Mutating an antibody Fv against sulfiredoxin

Target, sulfiredoxin from Schizosaccharomyces pombe: MTSIHTGSNNNIVELDMSELIRPIPPVLDMNKVNSMMETMTGKTPPASCGLTSEDLEAGELPPVDVLTFKKSGKPYYFAFGGCHRLRAHDEAGRKKVRCKLVNCSPNTLRLYLGASANKFLDSD

Starting heavy and light chains, each numbered sequentially: VH: EVQLVQSGAEVKKPGSSVKVSCKASGYTSIFSLIHWVRQAPGQGLEWIGEISLFYGSTKYNQKFKDRATLTVDKSTSTAYMELSSLRSEDTAVYYCARSRMYFGSDAGLVWGQGTLVTVSS VL: DIQMTQSPSSVSASVGDRVTITCKASQSIFHYLAWYQQKPGKSPKLLIYKTYTRASGVPSRFSDSGSGTDFTLTISSLQPEDFATYFCQQFYGYPWTFGGGTKVEIK

Predicted starting complex, target first:
Amino acid sequence: MTSIHTGSNNNIVELDMSELIRPIPPVLDMNKVNSMMETMTGKTPPASCGLTSEDLEAGELPPVDVLTFKKSGKPYYFAFGGCHRLRAHDEAGRKKVRCKLVNCSPNTLRLYLGASANKFLDSD
Amino acid sequence: EVQLVQSGAEVKKPGSSVKVSCKASGYTSIFSLIHWVRQAPGQGLEWIGEISLFYGSTKYNQKFKDRATLTVDKSTSTAYMELSSLRSEDTAVYYCARSRMYFGSDAGLVWGQGTLVTVSS
Amino acid sequence: DIQMTQSPSSVSASVGDRVTITCKASQSIFHYLAWYQQKPGKSPKLLIYKTYTRASGVPSRFSDSGSGTDFTLTISSLQPEDFATYFCQQFYGYPWTFGGGTKVEIK
Repeated sequence: MTSIHTGSNNNIVELDMSELIRPIPPVLDMNKVNSMMETMTGKTPPASCGLTSEDLEAGELPPVDVLTFKKSGKPYYFAFGGCHRLRAHDEAGRKKVRCKLVNCSPNTLRLYLGASANKFLDSD
Repeated sequence: EVQLVQSGAEVKKPGSSVKVSCKASGYTSIFSLIHWVRQAPGQGLEWIGEISLFYGSTKYNQKFKDRATLTVDKSTSTAYMELSSLRSEDTAVYYCARSRMYFGSDAGLVWGQGTLVTVSS
Repeated sequence: DIQMTQSPSSVSASVGDRVTITCKASQSIFHYLAWYQQKPGKSPKLLIYKTYTRASGVPSRFSDSGSGTDFTLTISSLQPEDFATYFCQQFYGYPWTFGGGTKVEIK
């Protein structure tokens, strides 16, 4: 999983998961998903799950890194990582997830999506 | 909203192949997973596999893995399902259905109109 | 594969009746279940899926309940347009699987 850093870690918002595009189908480790669900339901975070202490409180997982790109006045949200956290939220019946937003340029989007980005960027 | 339009009905002989198309239209249709599901006459629904319109990556039901091939044409947002070595029990209506390439609760399927494939000698 | 056991296979009912259809999954599928309506010669139509999301235009007489392994679709007051076959579908694990269907017929 690749984390996308911002110049500030304070651009954290709650988004509906239905707004998050996953360009590549996830490969999931369900033990990791189950551990994250236990954290979200108030159990102590497992030491081995890779969670940071940043923004951790009882029942919370770290925010998911999200690239945001505006096209024709509409924001698009891309999540290239955080698949285990997102699955755990969805299995727990949550609709919203904490996201750390990073604005991206067309060139940055091409870096993450490859040639597939051209079809999206060039379409009207 | 995304709409799915499938190719017309086909009559095939045993041992041949069939290729069914499914064109997705709509503003963000490229962010779609296209699933293929069949329904034999008077029978239930059977999932064949899925393909991403965006990347072309696939998952198959193991039952069909040796005979089914899912492909996409990204320029036309069209998915294809090819089934080879046809037998009479492959007679069914073949549906394409779309789920979004988004996380969360949008796994509910929107269905194409179906394509009847009849396999008879 | 996750097996979906749907019951009953058919039910005869009158307009105004309450109809209840059940699905059981062979393992926990959490909330990852969808219900479809299919009329003869037509493609399935999404009714509800278990994120409390009723599909657009689906009447409020259709409701669902359950989580884990046991799920129920209820039609609170059957209407003439509700005579159809109903399917549940799990979308928790691959391959995606469907219940065997419940045909709701005029008594």

All structures and binding outcomes here are predicted by computer, not measured in a laboratory.

1. Q: Heavy Phe103, in CDR-H3, rests against target Leu20, Arg22 and Leu86 and shares a backbone hydrogen bond with Leu20. How does heavy F103Q fare?

A: It scores level with the starting design, which remains the current lead. Glutamine bonds to the Leu20 backbone and touches Arg22, perhaps offsetting the lost packing.

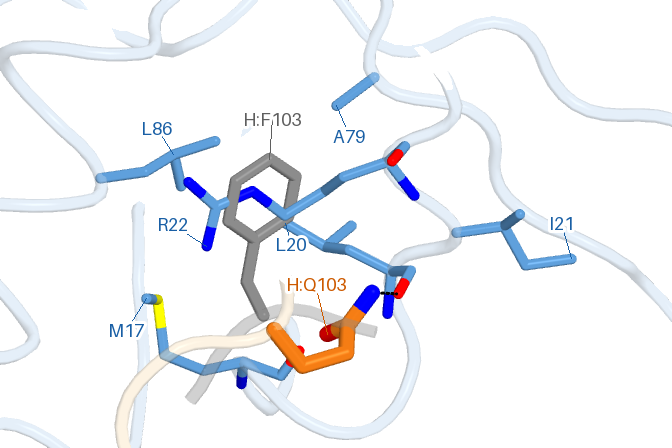
Heavy F103Q, with the old side chain gray, the new one orange, and target residues including Leu20, Arg22 and Leu86 blue. Dashes in these pictures mark polar contacts in a single prediction; the text goes by what most predictions agree on, which may be fewer bonds.

2. Q: Heavy Ser57, in CDR-H2, only grazes target Pro25. What does heavy S57F do?

A: The candidate ties with the current lead and is not kept. The ring meets target Ile24 and Pro25, but heavy Phe54 loses packing against target Leu113 and Ser116, so the changes may cancel.

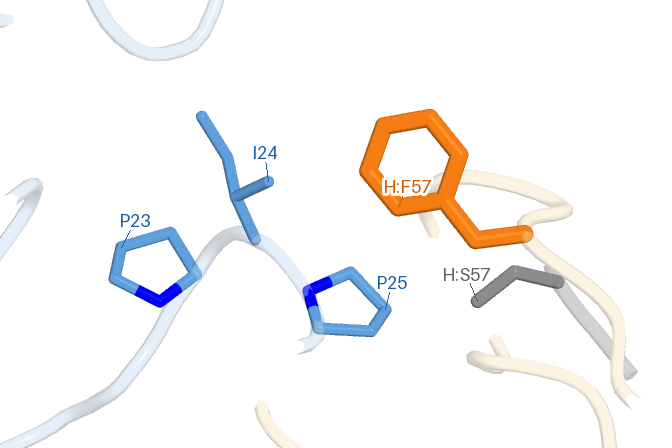
Heavy S57F with target Pro23, Ile24 and Pro25.

3. Q: Heavy Phe54 contacts target Leu113 and Ser116, heavy Tyr102 lies along target Ser18 to Ile21, and light Tyr92 meets target Met30 and Arg87. What follows from heavy F54L, heavy Y102T and light Y92R?

A: Together they score above the current lead, and all three carry forward. Heavy Leu54 touches target Pro23 and keeps the backbone bond to Ser116, while heavy Thr102 makes little contact. Light Arg92 forms a salt bridge with target Glu91, although it also approaches the positive Arg87. The charge pair may help, but no mutation is tested alone.

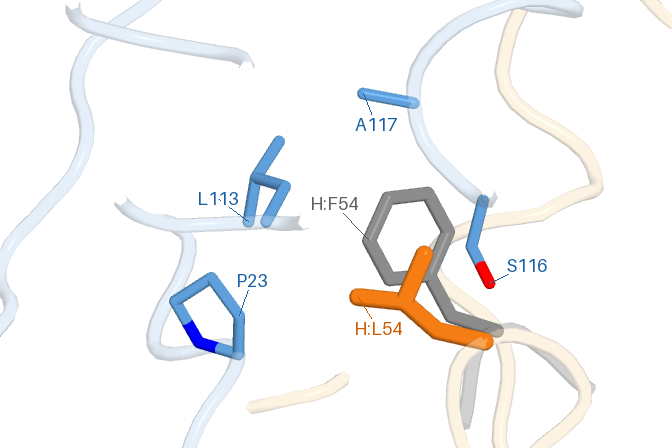
Heavy F54L with target Pro23, Leu113 and Ser116.

4. Q: Heavy Thr102 skims target Leu20, Arg22 and Pro26, light Phe30 leans on target Glu91, and light Tyr32 hydrogen-bonds to target Arg87 and Asp90. How do heavy T102Y, light F30S and light Y32F compare?

A: They score about even with the current lead, which stays. Heavy Tyr102 bonds to the target backbone from Met17 to Leu20, and light Ser30 to that of Glu91. Light Phe32 cannot make tyrosine's hydrogen bonds, and light Lys50 loses its salt bridge to target Asp90, plausibly balancing those gains.

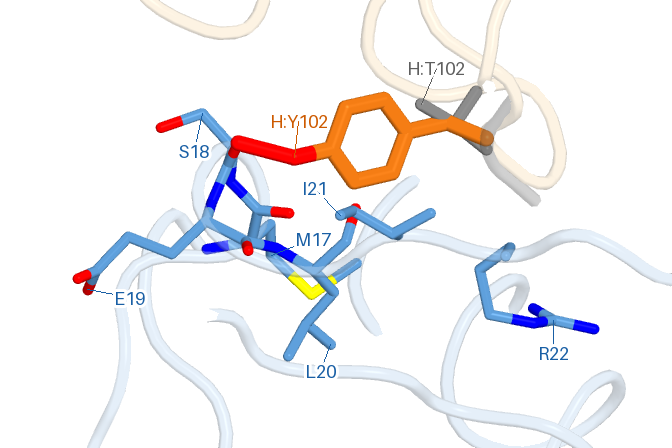
Heavy T102Y with target Met17 through Arg22.

5. Q: Heavy Tyr27, in CDR-H1, sits against target Lys71, Phe120 and Ser123. What happens with heavy Y27F?

A: It scores on a par with the current lead and is set aside. Phenylalanine keeps those contacts and adds target Tyr76, suggesting that the hydroxyl is dispensable.

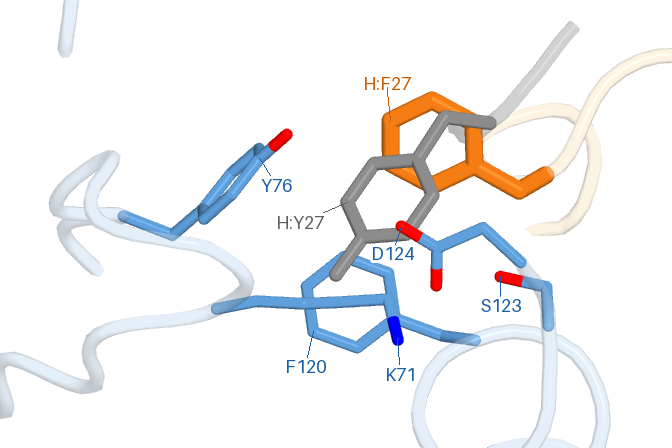
Heavy Y27F with target Lys71, Tyr76, Phe120 and Ser123.

6. Q: Heavy Tyr27 touches target Lys71, Phe120 and Ser123, heavy Phe31 nestles among target Ile21, Phe78, Leu113 and Phe120, and heavy Gly104 brushes target Arg87. What comes of heavy Y27G, F31Y and G104W?

A: This candidate scores far below the current lead and is dropped. No reliable bound structure emerges, so contacts cannot explain the result. Placing a hydroxyl in the hydrophobic patch around heavy Phe31 could be costly, but the three effects cannot be separated.

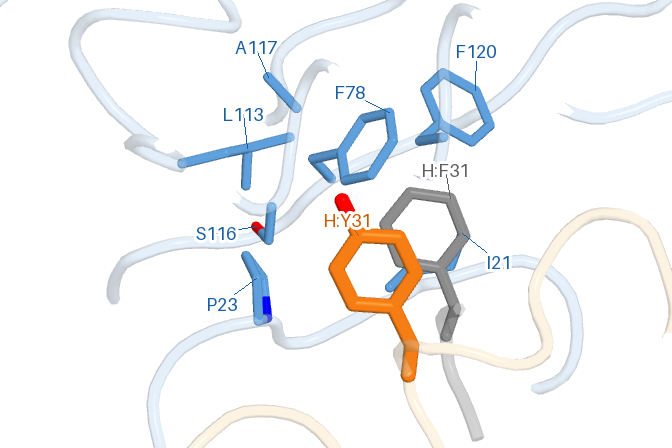
Heavy F31Y with target Ile21, Phe78, Leu113 and Phe120.

7. Q: Light Tyr32, in CDR-L1, hydrogen-bonds to target Arg87 and Asp90 and lies against Asp90 and Glu91. How does light Y32F fare alone?

A: It scores below the current lead, so tyrosine stays. The ring touches all three target residues, but the hydrogen bonds vanish. This charged helix seems to favor a side chain with a polar tip.

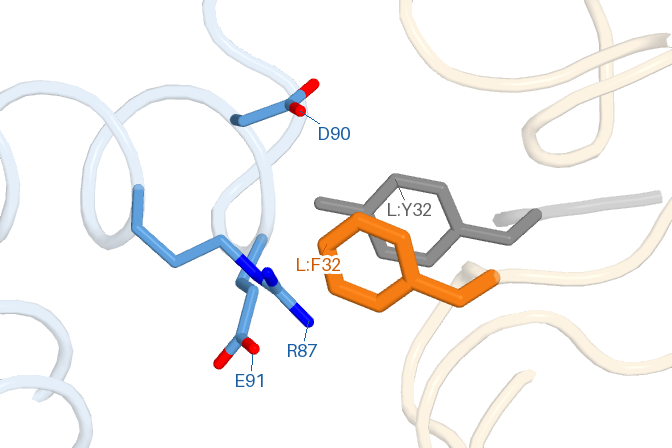
Light Y32F with target Arg87, Asp90 and Glu91.

8. Q: Heavy Phe103 now contacts target Met17, Arg22 and Leu86. What does heavy F103Q do in this setting?

A: Again it scores level with the current lead and is not adopted. Glutamine retains those contacts, reaches target Asp90 and hydrogen-bonds to Arg22, so an aromatic ring appears unnecessary.

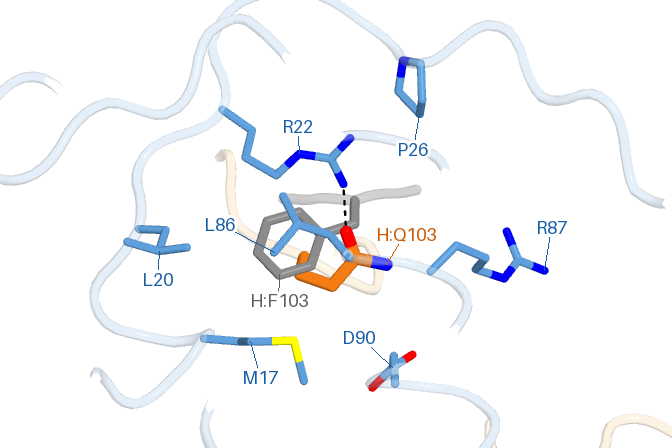
Heavy F103Q with target Met17, Arg22, Leu86 and Asp90.

9. Q: Heavy Phe103 rests on target Met17, Arg22 and Leu86, and light Phe30 on target Glu91. What results from heavy F103A with light F30T?

A: Scoring above the current lead, the pair takes its place. Heavy Ala103 fits against target Met17, Leu20 and Leu86 and makes a backbone hydrogen bond with Leu20. Light Thr30 bonds to target Glu91, and the heavy Ser105 backbone to target Asp90. Alanine may let the loop settle closer, and threonine suits an acidic partner, though either mutation could account for the gain.

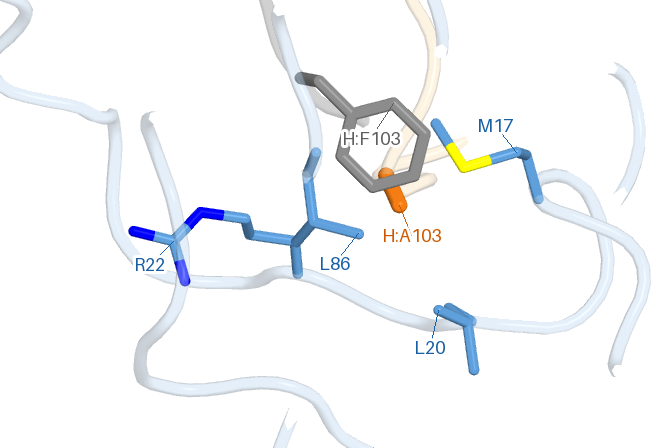
Heavy F103A with target Met17, Leu20, Arg22 and Leu86, the old binder overlaid on the new pose.

10. Q: Heavy Arg100 just reaches target Ser18, and light Arg92, in CDR-L3, pairs with target Glu91 near Arg87. How do heavy R100K and light R92Y fare?

A: The candidate scores below the current lead and is discarded. Heavy Lys100 has no lasting target contact, and light Tyr92 makes a backbone bond to target Arg87. Losing the salt bridge may contribute, but the lysine could matter too.

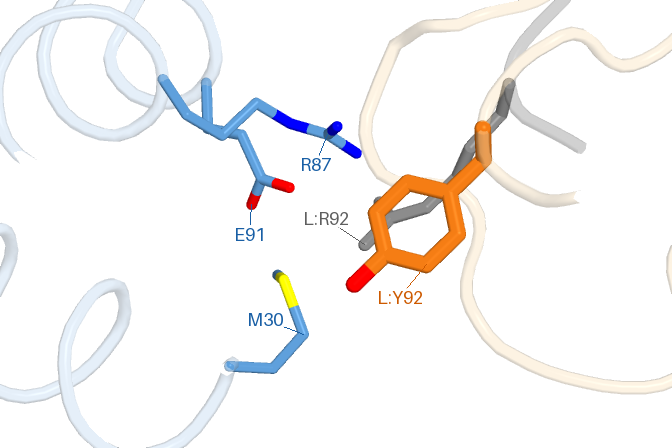
Light R92Y with target Met30, Arg87 and Glu91.

11. Q: Heavy Asp106, in CDR-H3, has no consistent contact with the target. What is the effect of heavy D106L?

A: It probably scores below the current lead, and aspartate stays. Leucine finds no target partner either, while heavy Ala103 loses its packing and backbone bond with target Leu20. Aspartate may therefore support the loop's shape.

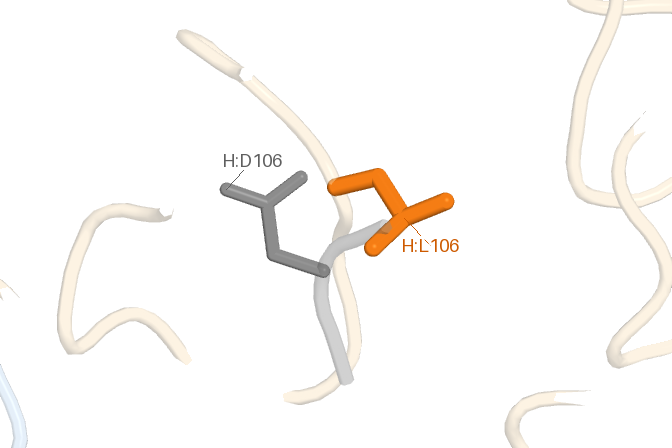
Heavy D106L, with no target residue near enough to draw.

12. Q: Heavy Gly104, in CDR-H3, makes glancing contact with target Met17 and Asp90. Where does heavy G104A land?

A: It scores slightly above the current lead and is carried forward. Alanine packs against target Met17 and Ser18, and both heavy Ala103 and Ala104 gain backbone hydrogen bonds with Met17. Being less flexible than glycine, alanine may steady this pairing.

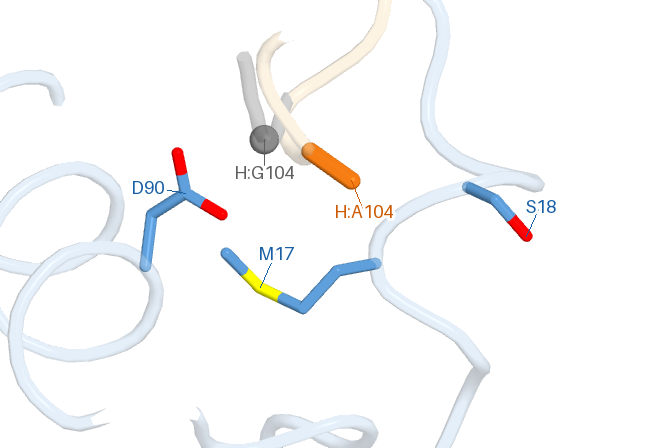
Heavy G104A with target Met17, Ser18 and Asp90.

13. Q: Heavy Tyr55, in CDR-H2, lies on target Pro23 and Ile24 and bonds to the Tyr112 backbone, while light Arg92 pairs with target Glu91. What do heavy Y55N and light R92Y bring?

A: They score about the same as the current lead, which stands. Both new side chains make only faint contact. Fresh packing, including heavy Ile30 on target Lys119 and light His31 on target Glu91, may compensate, and the salt bridge does not appear essential.

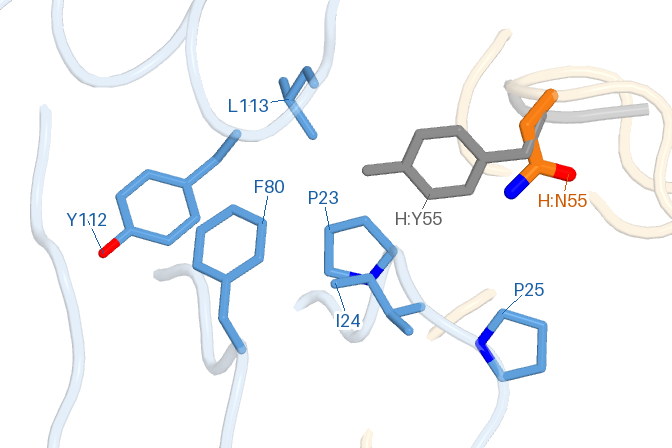
Heavy Y55N with target Pro23, Ile24, Pro25 and Tyr112.

14. Q: Heavy Tyr27 touches target Lys71 and Phe120 and bonds to Tyr76, and heavy Ala104 sits against target Met17 and Ser18. How do heavy Y27D and A104Y compare?

A: The result is a tie with the current lead, and neither is kept. Heavy Asp27 makes no sustained contact, while heavy Tyr104 preserves alanine's contacts and extends to target Lys95. A gain at one site may mask a loss at the other.

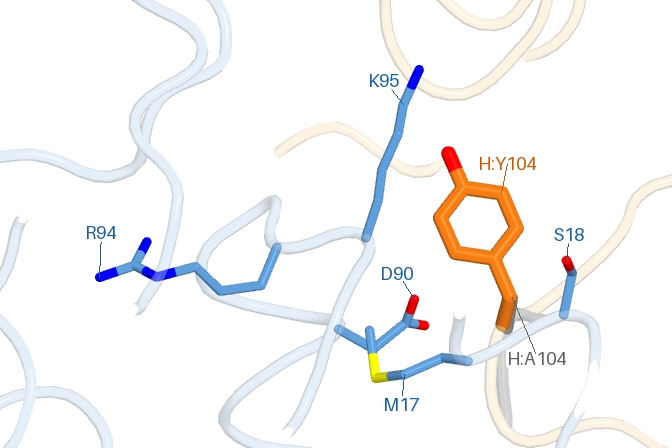
Heavy A104Y with target Met17, Ser18 and Lys95.

15. Q: Heavy Tyr55 contacts target Pro23, Ile24 and Tyr112, heavy Ala104 meets target Met17 and Ser18, and light Tyr32 bonds to target Arg87, Asp90 and Glu91. What happens with heavy Y55Q, heavy A104W and light Y32K?

A: The trio scores level with the current lead and is set aside. Heavy Gln55 hardly reaches the target. Heavy Trp104 keeps the backbone bond with target Met17 and spreads over Gly93 to Lys95, so bulk can fit here. Light Lys32 forms salt bridges with target Asp90 and Glu91, which may replace tyrosine's bonds despite the nearby Arg87.

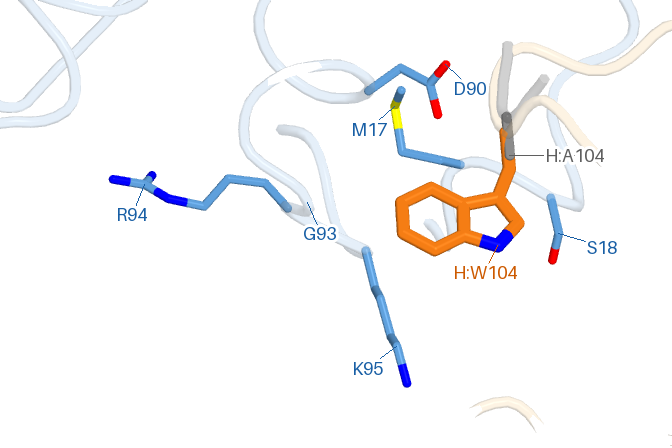
Heavy A104W with target Met17, Ser18, Gly93, Arg94 and Lys95.

16. Q: Heavy Thr28, in CDR-H1, touches target Tyr76 and Phe120, and heavy Arg100 grazes target Ser18. What comes of heavy T28W and R100N?

A: This candidate scores about even with the current lead, which is retained. Neither new residue holds a target contact. These positions may contribute little, or new packing, such as heavy Ile30 on target Phe120, may cover the loss.

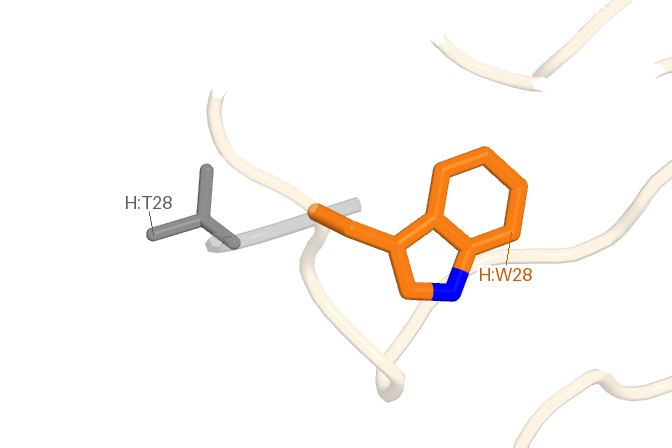
Heavy T28W, the old binder overlaid on the new pose, with no target residue near enough to draw.

17. Q: Heavy Ala103 shares backbone bonds with target Met17 and Leu20 and touches Leu86, while light Ala55, in CDR-L2, has no regular target contact. How do heavy A103Y and light A55G fare?

A: They score below the current lead and are dropped. Heavy Tyr103 keeps the Leu20 bond and reaches target Ile21, Arg22 and Ala79, but loses Met17. Heavy Tyr27 and Thr28 also leave target Phe120. The ring may shift the binder, although light Gly55, still without a target partner, could act indirectly.

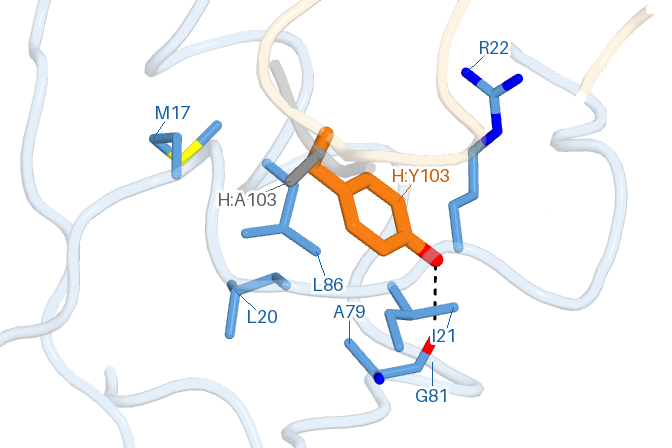
Heavy A103Y with target Met17, Leu20, Arg22, Ala79 and Leu86.

The best design is candidate 12, which scores far above the start in predicted binding. It carries heavy F54L, Y102T, F103A and G104A, with light F30T and Y92R.

Its sequence: VH: EVQLVQSGAEVKKPGSSVKVSCKASGYTSIFSLIHWVRQAPGQGLEWIGEISLLYGSTKYNQKFKDRATLTVDKSTSTAYMELSSLRSEDTAVYYCARSRMTAASDAGLVWGQGTLVTVSS VL: DIQMTQSPSSVSASVGDRVTITCKASQSITHYLAWYQQKPGKSPKLLIYKTYTRASGVPSRFSDSGSGTDFTLTISSLQPEDFATYFCQQFRGYPWTFGGGTKVEIK

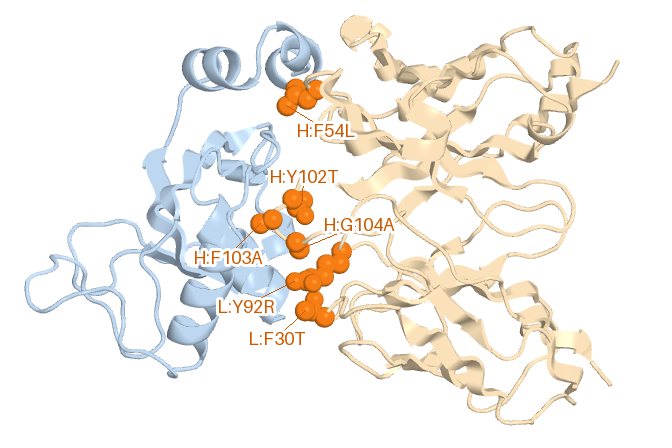
The whole final complex, with the target pale blue, the binder pale orange and side chains that differ from the start as orange spheres.

Along target Met17 to Arg22, the predictions favor backbone pairing with CDR-H3, through heavy Met101, Ala103 and Ala104. A small side chain appears to suit heavy 103, while heavy 104 slightly prefers alanine to glycine and can accommodate larger rings.

On the target helix bearing Arg87, Asp90 and Glu91, they favor hydrogen-bond donors and positive charges, supplied by light Thr30, Tyr32, Lys50 and Arg92. The clearest single case is the light Tyr32 hydroxyl. Hydrophobic contact comes from heavy Phe31 against target Ile21, Phe78, Leu113 and Phe120, and from heavy Leu54 against target Pro23. Heavy 27, 28, 55 and 57 tolerate some variation.

The predictions argue against phenylalanine at light 32 and, less firmly, against tyrosine at heavy 103 or leucine at heavy 106. They strongly disfavor combining heavy Y27G, F31Y and G104W. Extra contacts from a larger side chain do not by themselves promise better predicted binding.